# A helical minibinder against a DUF6922 domain

A valine stands at the start of a helix in this target, just past a glycine-rich turn and beside a patch of aromatic and aliphatic side chains. The target is a DUF6922 domain-containing protein from the Parcubacteria group, possibly a single domain of it, and the binder was a 75-residue minibinder. All structures and binding effects here are model predictions, not experimental findings.

Target: MLNNETNKLPSSLRPLVWGLKWSELNISDDKEDIILGVINGGTVEDWKWLRTTYGEDTVRRVLENRLPNEIYPESKNLAKIFFSVNSFRNARRSAN

Starting binder: DSDWDEIILRILKALLRALERARDGDGGFALRAYYAIRFFRRTERLFDDVVDRMDSPEAEEVLREIRRLIREFER

Predicted complex (target, then binder):
């Protein structure tokens, strides 16, 4: 499989995924970790990069499969605006 | 473009609301306001550029109010 080159990743992402090896980061294989890191620590420009790179539907699906506590409190609200997220996984079964 | 501008304005309004709710003592918003301030600071230059380009009194007022509240929280 042809991998995307690491030079396609904006350098602004580096601090957002610092738990991963930057030189081994793959835009396709590490998509979920990249999306989570950018959502929690990124700027609106980084969020725009996510939308351009993966597509709104892909980002939305990844986020909707995450538990609410994996995403910072206000980032969840903003993701509903920016990526049309409807709910998080869980999210739960609406008990409460 | 105009879709981008509308998204940015909605983001700014959401940030402002989080700050207002925290100022008004809604305890569920204290942590959200903390992260809203951090998000705003990371993106502030973009917000300035977009709001300036929009030439919209509504967007300018939202930005001004966000800054006012941040100053109150950071005394």
């Amino acid at each position: 499989m042809l991998n995307n080159e690491t030079n396609k990743l904006p350098s602004s992402l580096r601090p957002l995924v610092w738990g991963l090896k930057w030189s081994e980061l793959n835009i396709s294989d590490d998509k979920e970790d990249i999306i989570l890191g950018v959502i929690n620590g990124g700027t609106v420009e980084d969020w725009k990069w996510l939308r351009t790179t993966y597509g709104e539907d892909t980002v939305r699906r990844v986020l909707e499969n995450r538990l609410p506590n994996e995403i910072y409190p206000e980032s969840k609200n903003l993701a509903k605006i920016f990526f049309s997220v409807n709910s998080f996984r869980n999210a739960r079964r609406s008990a409460n | 473009d105009s879709d981008w501008d509308e998204i940015i304005l909605r983001i700014l309004k959401a940030l402002l609301r989080a700050l207002e709710r925290a100022r008004d003592g809604d305890g569920g918003f204290a942590l959200r306001a903390y992260y809203a301030i951090r998000f705003f600071r990371r993106t502030e230059r973009l917000f300035d550029d977009v709001v300036d380009r929009m030439d919209s009194p509504e967007a300018e007022e939202v930005l001004r109010e966000i800054r006012r509240l941040i100053r109150e929280f950071e005394r």

That valine, V44, formed the hydrophobic part of the site with W47, L78, I81 and F82. The turn at G41 to T43 lay on one side, and Y72, P73, E74 and N77 on the other. Each step was compared with the parent, the best design up to that point.

## Helix 2 across the site

The first step swapped the binder's Y to D at position 35 and F to L at position 39, and was predicted to destabilize the complex severely. Y35 had rested on the target's Y72 and P73, and F39 on V44, W47 and L78. The variant had no reliable placement. Losing aromatic surface probably hurt, though neither swap can be blamed alone.

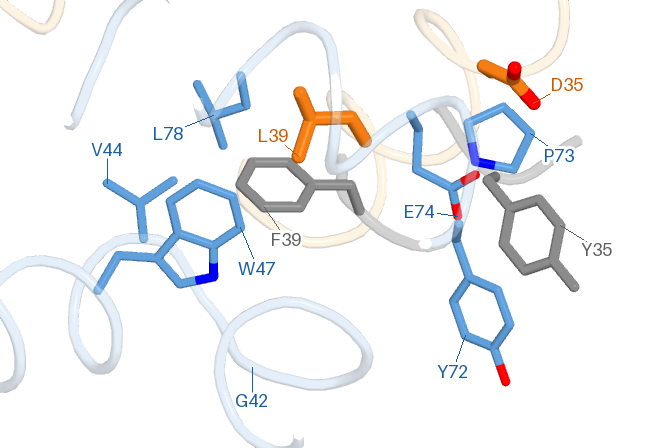
Y35D and F39L near the target's V44, W47, Y72, P73 and L78, with old side chains gray, new ones orange and target residues blue. Throughout, dashed lines are the polar contacts of just the one model drawn; only those that persist from model to model count as bonds in the text.

Next came T to N at position 43, predicted to stabilize the complex greatly. The threonine had packed against the target's V44 and hydrogen-bonded to its backbone. Asparagine kept both interactions and also met the target's T43. Its small amide may suit a helix start, where backbone groups lack their usual partners. This design became the parent.

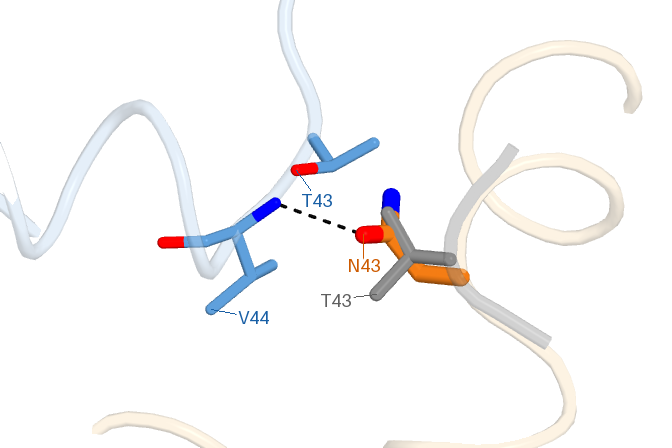
The binder's T43N beside the target's T43 and V44.

Swapping L to F at position 31 was predicted to destabilize the complex. Leucine had leaned on the target's P73, whereas phenylalanine found no lasting contact, perhaps because a rigid ring could not settle at this edge.

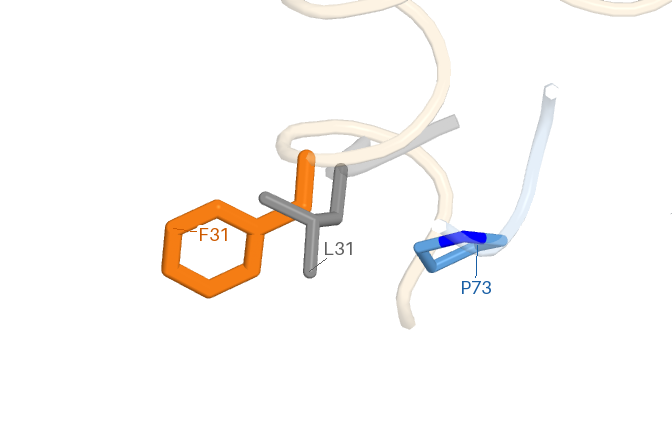
L31F beside the target's P73.

## Helix 1 and the hydrophobic patch

With I to H at position 11, the prediction was a much less stable complex. Isoleucine had packed against the target's I81 and F82, and the variant could not be positioned with confidence. A polar ring was probably a poor partner for these greasy side chains.

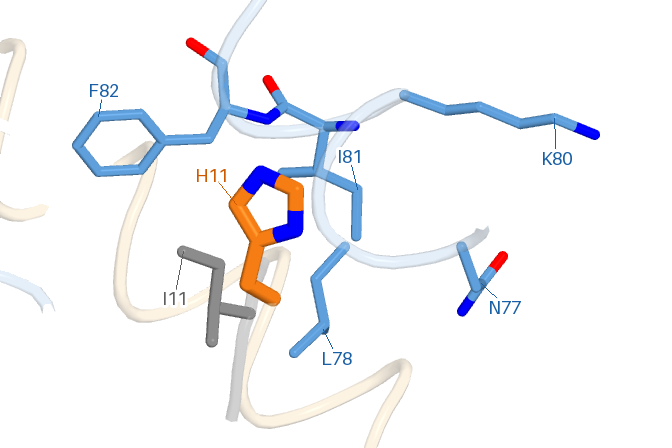
I11H, overlaid on the parent's pose, near the target's L78, I81 and F82.

The swap of I to L at position 8 left predicted stability about unchanged. Leucine sat against the target's V44, which isoleucine had only grazed, but the binder's I11 lost F82 and its F47 lost V44. Gain and loss may have cancelled, and the parent kept I8.

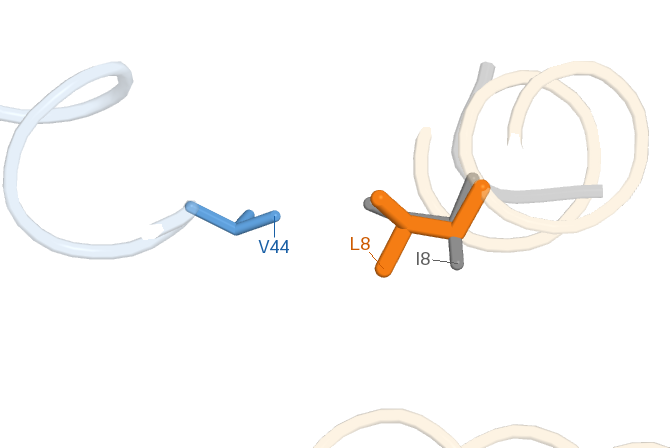
I8L beside the target's V44.

## Around the glycine turn

Changing R to E at position 42 was predicted to destabilize the complex sharply. Arginine had lain against the target's G41 and hydrogen-bonded to the backbone of G42, while glutamate merely brushed the target's T43. Glycines leave backbone carbonyls accessible, and a carboxylate cannot donate a hydrogen bond to them, which may explain the loss.

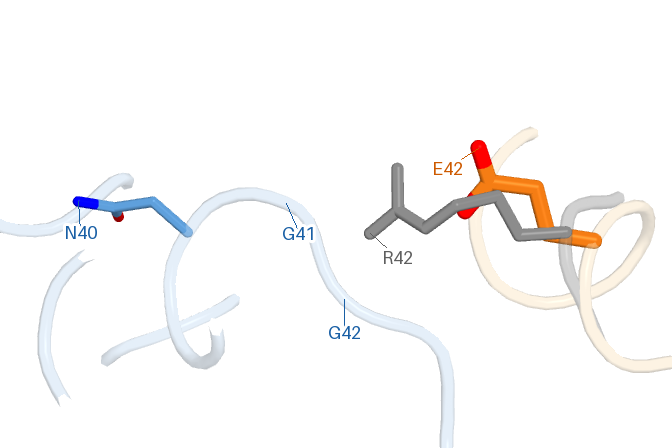
R42E near the target's N40, G41 and G42.

A double swap, Y to N at position 35 and N to E at position 43, also brought a large predicted destabilization. It removed both the ring lying on the target's Y72 and P73 and the amide bonded to the V44 backbone, and no dependable binding mode emerged. Either loss could have been responsible.

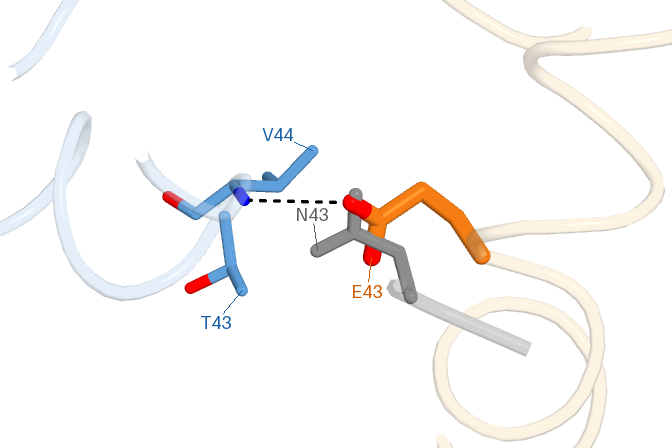
The N43E swap from this pair, beside the target's T43 and V44.

On its own, N to L at position 43 was predicted to destabilize the complex heavily. The model could no longer place the binder reliably. Leucine is close to asparagine in size, but its side chain cannot hydrogen-bond to the target's V44 backbone, which suggests that polarity mattered here.

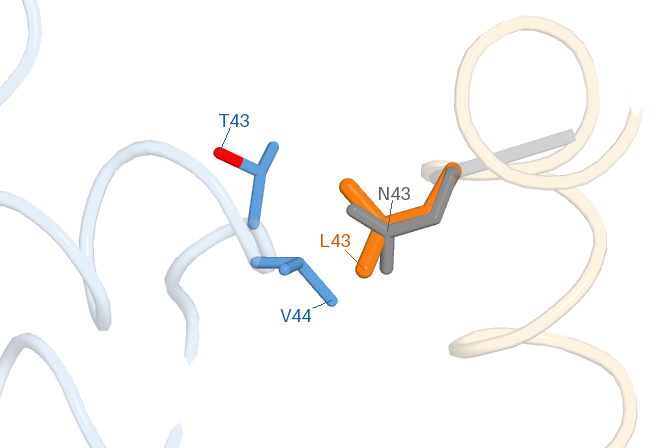
N43L, overlaid on the parent's pose, beside the target's T43 and V44.

For N to F at position 43, the complex was again predicted to be far less stable. The asparagine's contacts with the target's T43 and V44 gave way to an uncertain arrangement. Phenylalanine lacks the same hydrogen-bonding ability, and its bulk may have crowded the turn.

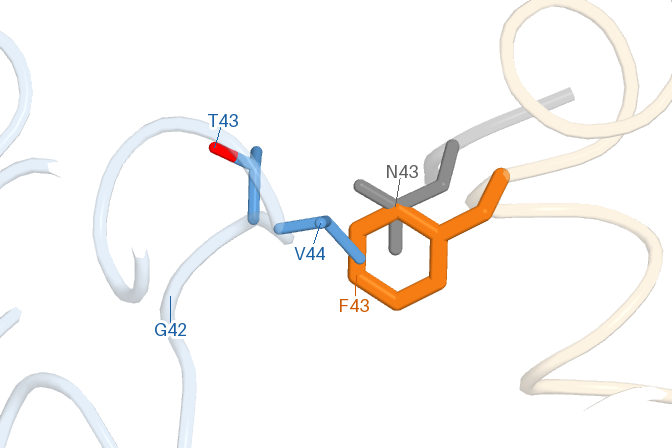
N43F near the target's G42, T43 and V44.

## The hydrophobic patch and its rim

Predicted stability fell with R to Y at position 10. Both side chains packed on the target's I81, so the contacts do not explain the difference. The parent retained its arginine.

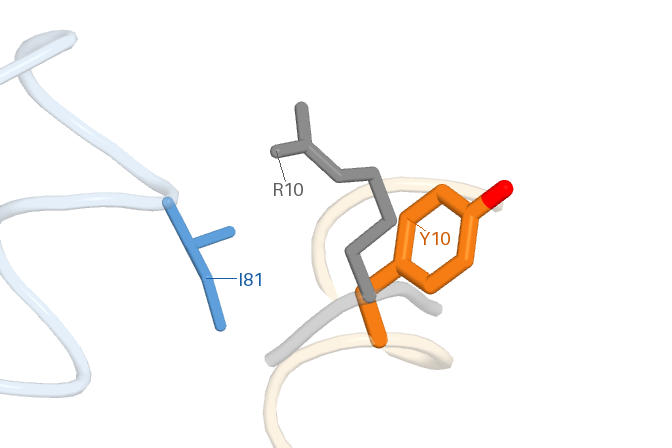
R10Y beside the target's I81.

Together, Y to Q at position 35 and F to Y at position 39 were predicted to destabilize the complex markedly. Q35 kept the target's Y72 but traded P73 for E74, hydrogen-bonding to its backbone. Y39 preserved the packing on V44, W47 and L78, and the binder's L46 picked up E45. The cost may have come from taking a ring off the proline, from putting a hydroxyl among nonpolar groups, or from both.

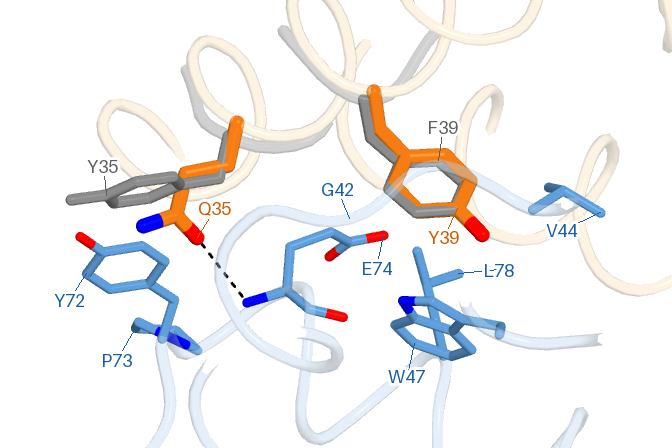
Y35Q and F39Y among the target's V44, W47, Y72, P73, E74 and L78.

The following step, W to F at position 4, was predicted to stabilize the complex. Phenylalanine held on to the target's V44 and K48 but gave up tryptophan's contact with F82. Meanwhile the binder's I8 gained contact with V44 and its F47 lost it. The smaller ring may have let helix 1 seat better, although the contacts leave this unsettled. F4 was carried forward alongside N43.

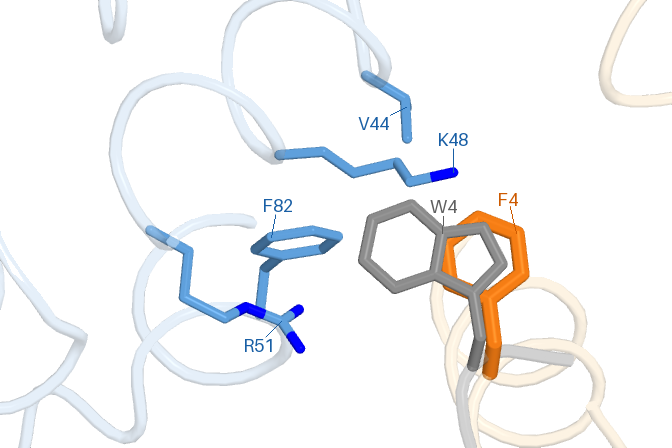
W4F near the target's V44, K48, R51 and F82.

Putting a ring in by swapping I to F at position 11 was predicted to destabilize the complex. In this parent, isoleucine touched the target's L78 and I81. Phenylalanine also reached V44, W47 and F82, and the binder's L15 met E74. Broader contact was no benefit here, possibly because the stiff ring strained the packing around it.

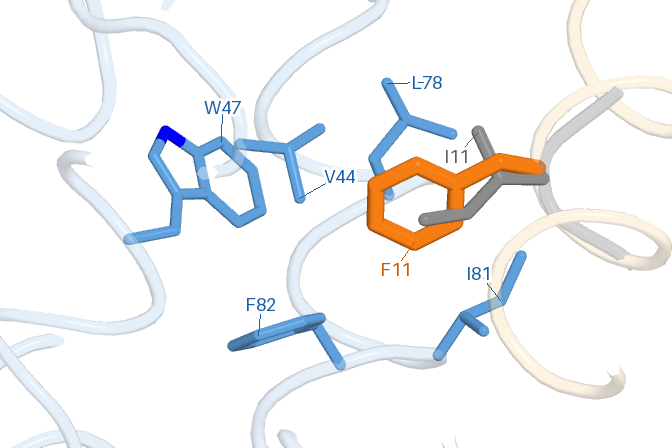
I11F among the target's V44, W47, L78, I81 and F82.

A large predicted destabilization followed I to Y at position 11 combined with N to R at position 43. The parent's packing on the target's L78 and I81 and its bond to the V44 backbone were replaced by no convincing arrangement. Both swaps added bulk where larger residues had already fared poorly, but their effects cannot be separated.

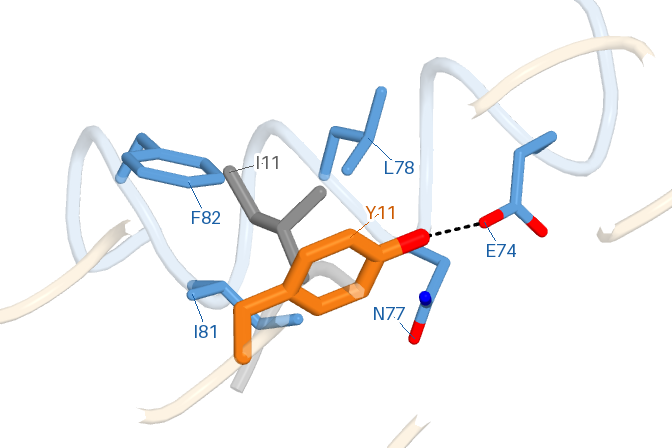
The I11Y swap from this pair, near the target's E74, N77, L78, I81 and F82.

## The edge around E74

The swap of R to Q at position 32 was predicted to be roughly neutral for the complex. Glutamine stayed on the target's P73 and replaced the salt bridge to E74 with a hydrogen bond and packing, while the binder's L15 and A36 also met E74. A neutral donor apparently served about as well as a charge. R32 remained in the parent.

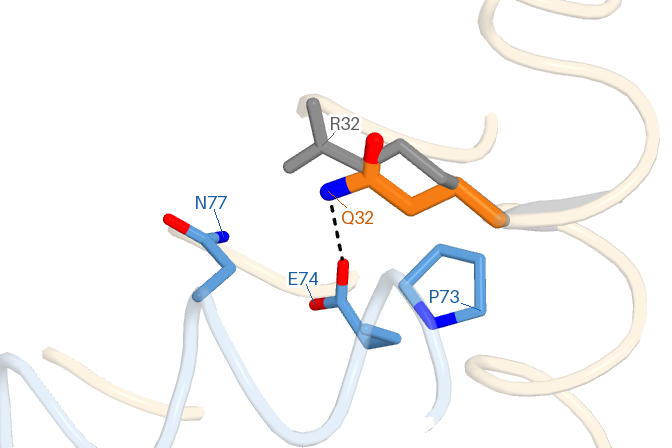
R32Q near the target's P73, E74 and N77.

Swapping I to M at position 11 along with A to S at position 14 was predicted to stabilize the complex. Methionine kept the target's L78 and I81 and extended to W47 and F82, perhaps flexing to fit where a ring could not. Alanine had only skimmed E74, N77, L78 and I81, whereas serine hydrogen-bonded to E74 and N77. The binder's L15 also gained E74. Both swaps were kept, and the credit belongs to the pair.

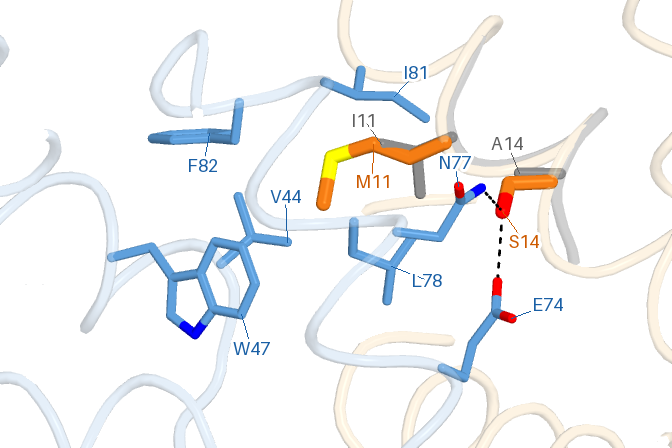
I11M and A14S near the target's W47, E74, N77, L78, I81 and F82.

## The whole interface

The best design carried F4, M11, S14 and N43. It was predicted to form a far more stable complex than the starting binder, with a confidently modelled interface.

Final binder: DSDFDEIILRMLKSLLRALERARDGDGGFALRAYYAIRFFRRNERLFDDVVDRMDSPEAEEVLREIRRLIREFER

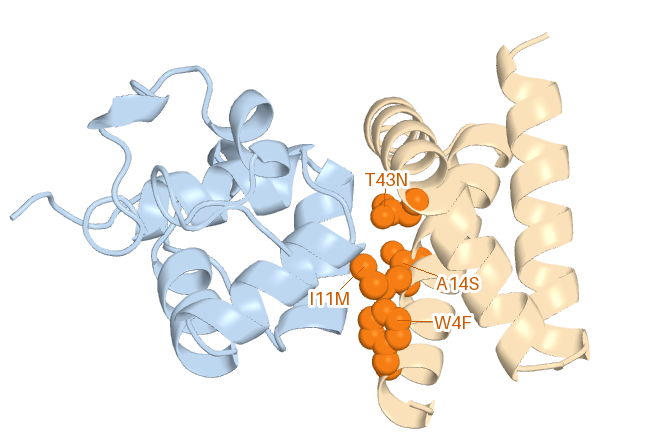
The final complex, with the target pale blue, the binder pale orange and side chains that differ from the start as orange spheres.

At the glycine turn, the predictions favored hydrogen bonds to the target's backbone: arginine at binder position 42 and a small polar residue at 43, with asparagine ahead of threonine. They argued against glutamate at 42 and against leucine or phenylalanine at 43.

Over the hydrophobic patch, they favored phenylalanine rather than tryptophan at binder position 4 and a nonpolar, nonaromatic chain at 11, best as methionine paired with serine at 14 to bond with the target's E74 and N77. Rings at 11 fared poorly. The binder's Y35 and F39 appeared worth keeping, although they were only ever changed alongside another swap.

At the margins, the predictions preferred leucine to phenylalanine at binder position 31 and arginine to tyrosine at 10. They left room for isoleucine or leucine at 8, and for arginine or glutamine at 32, facing the target's E74.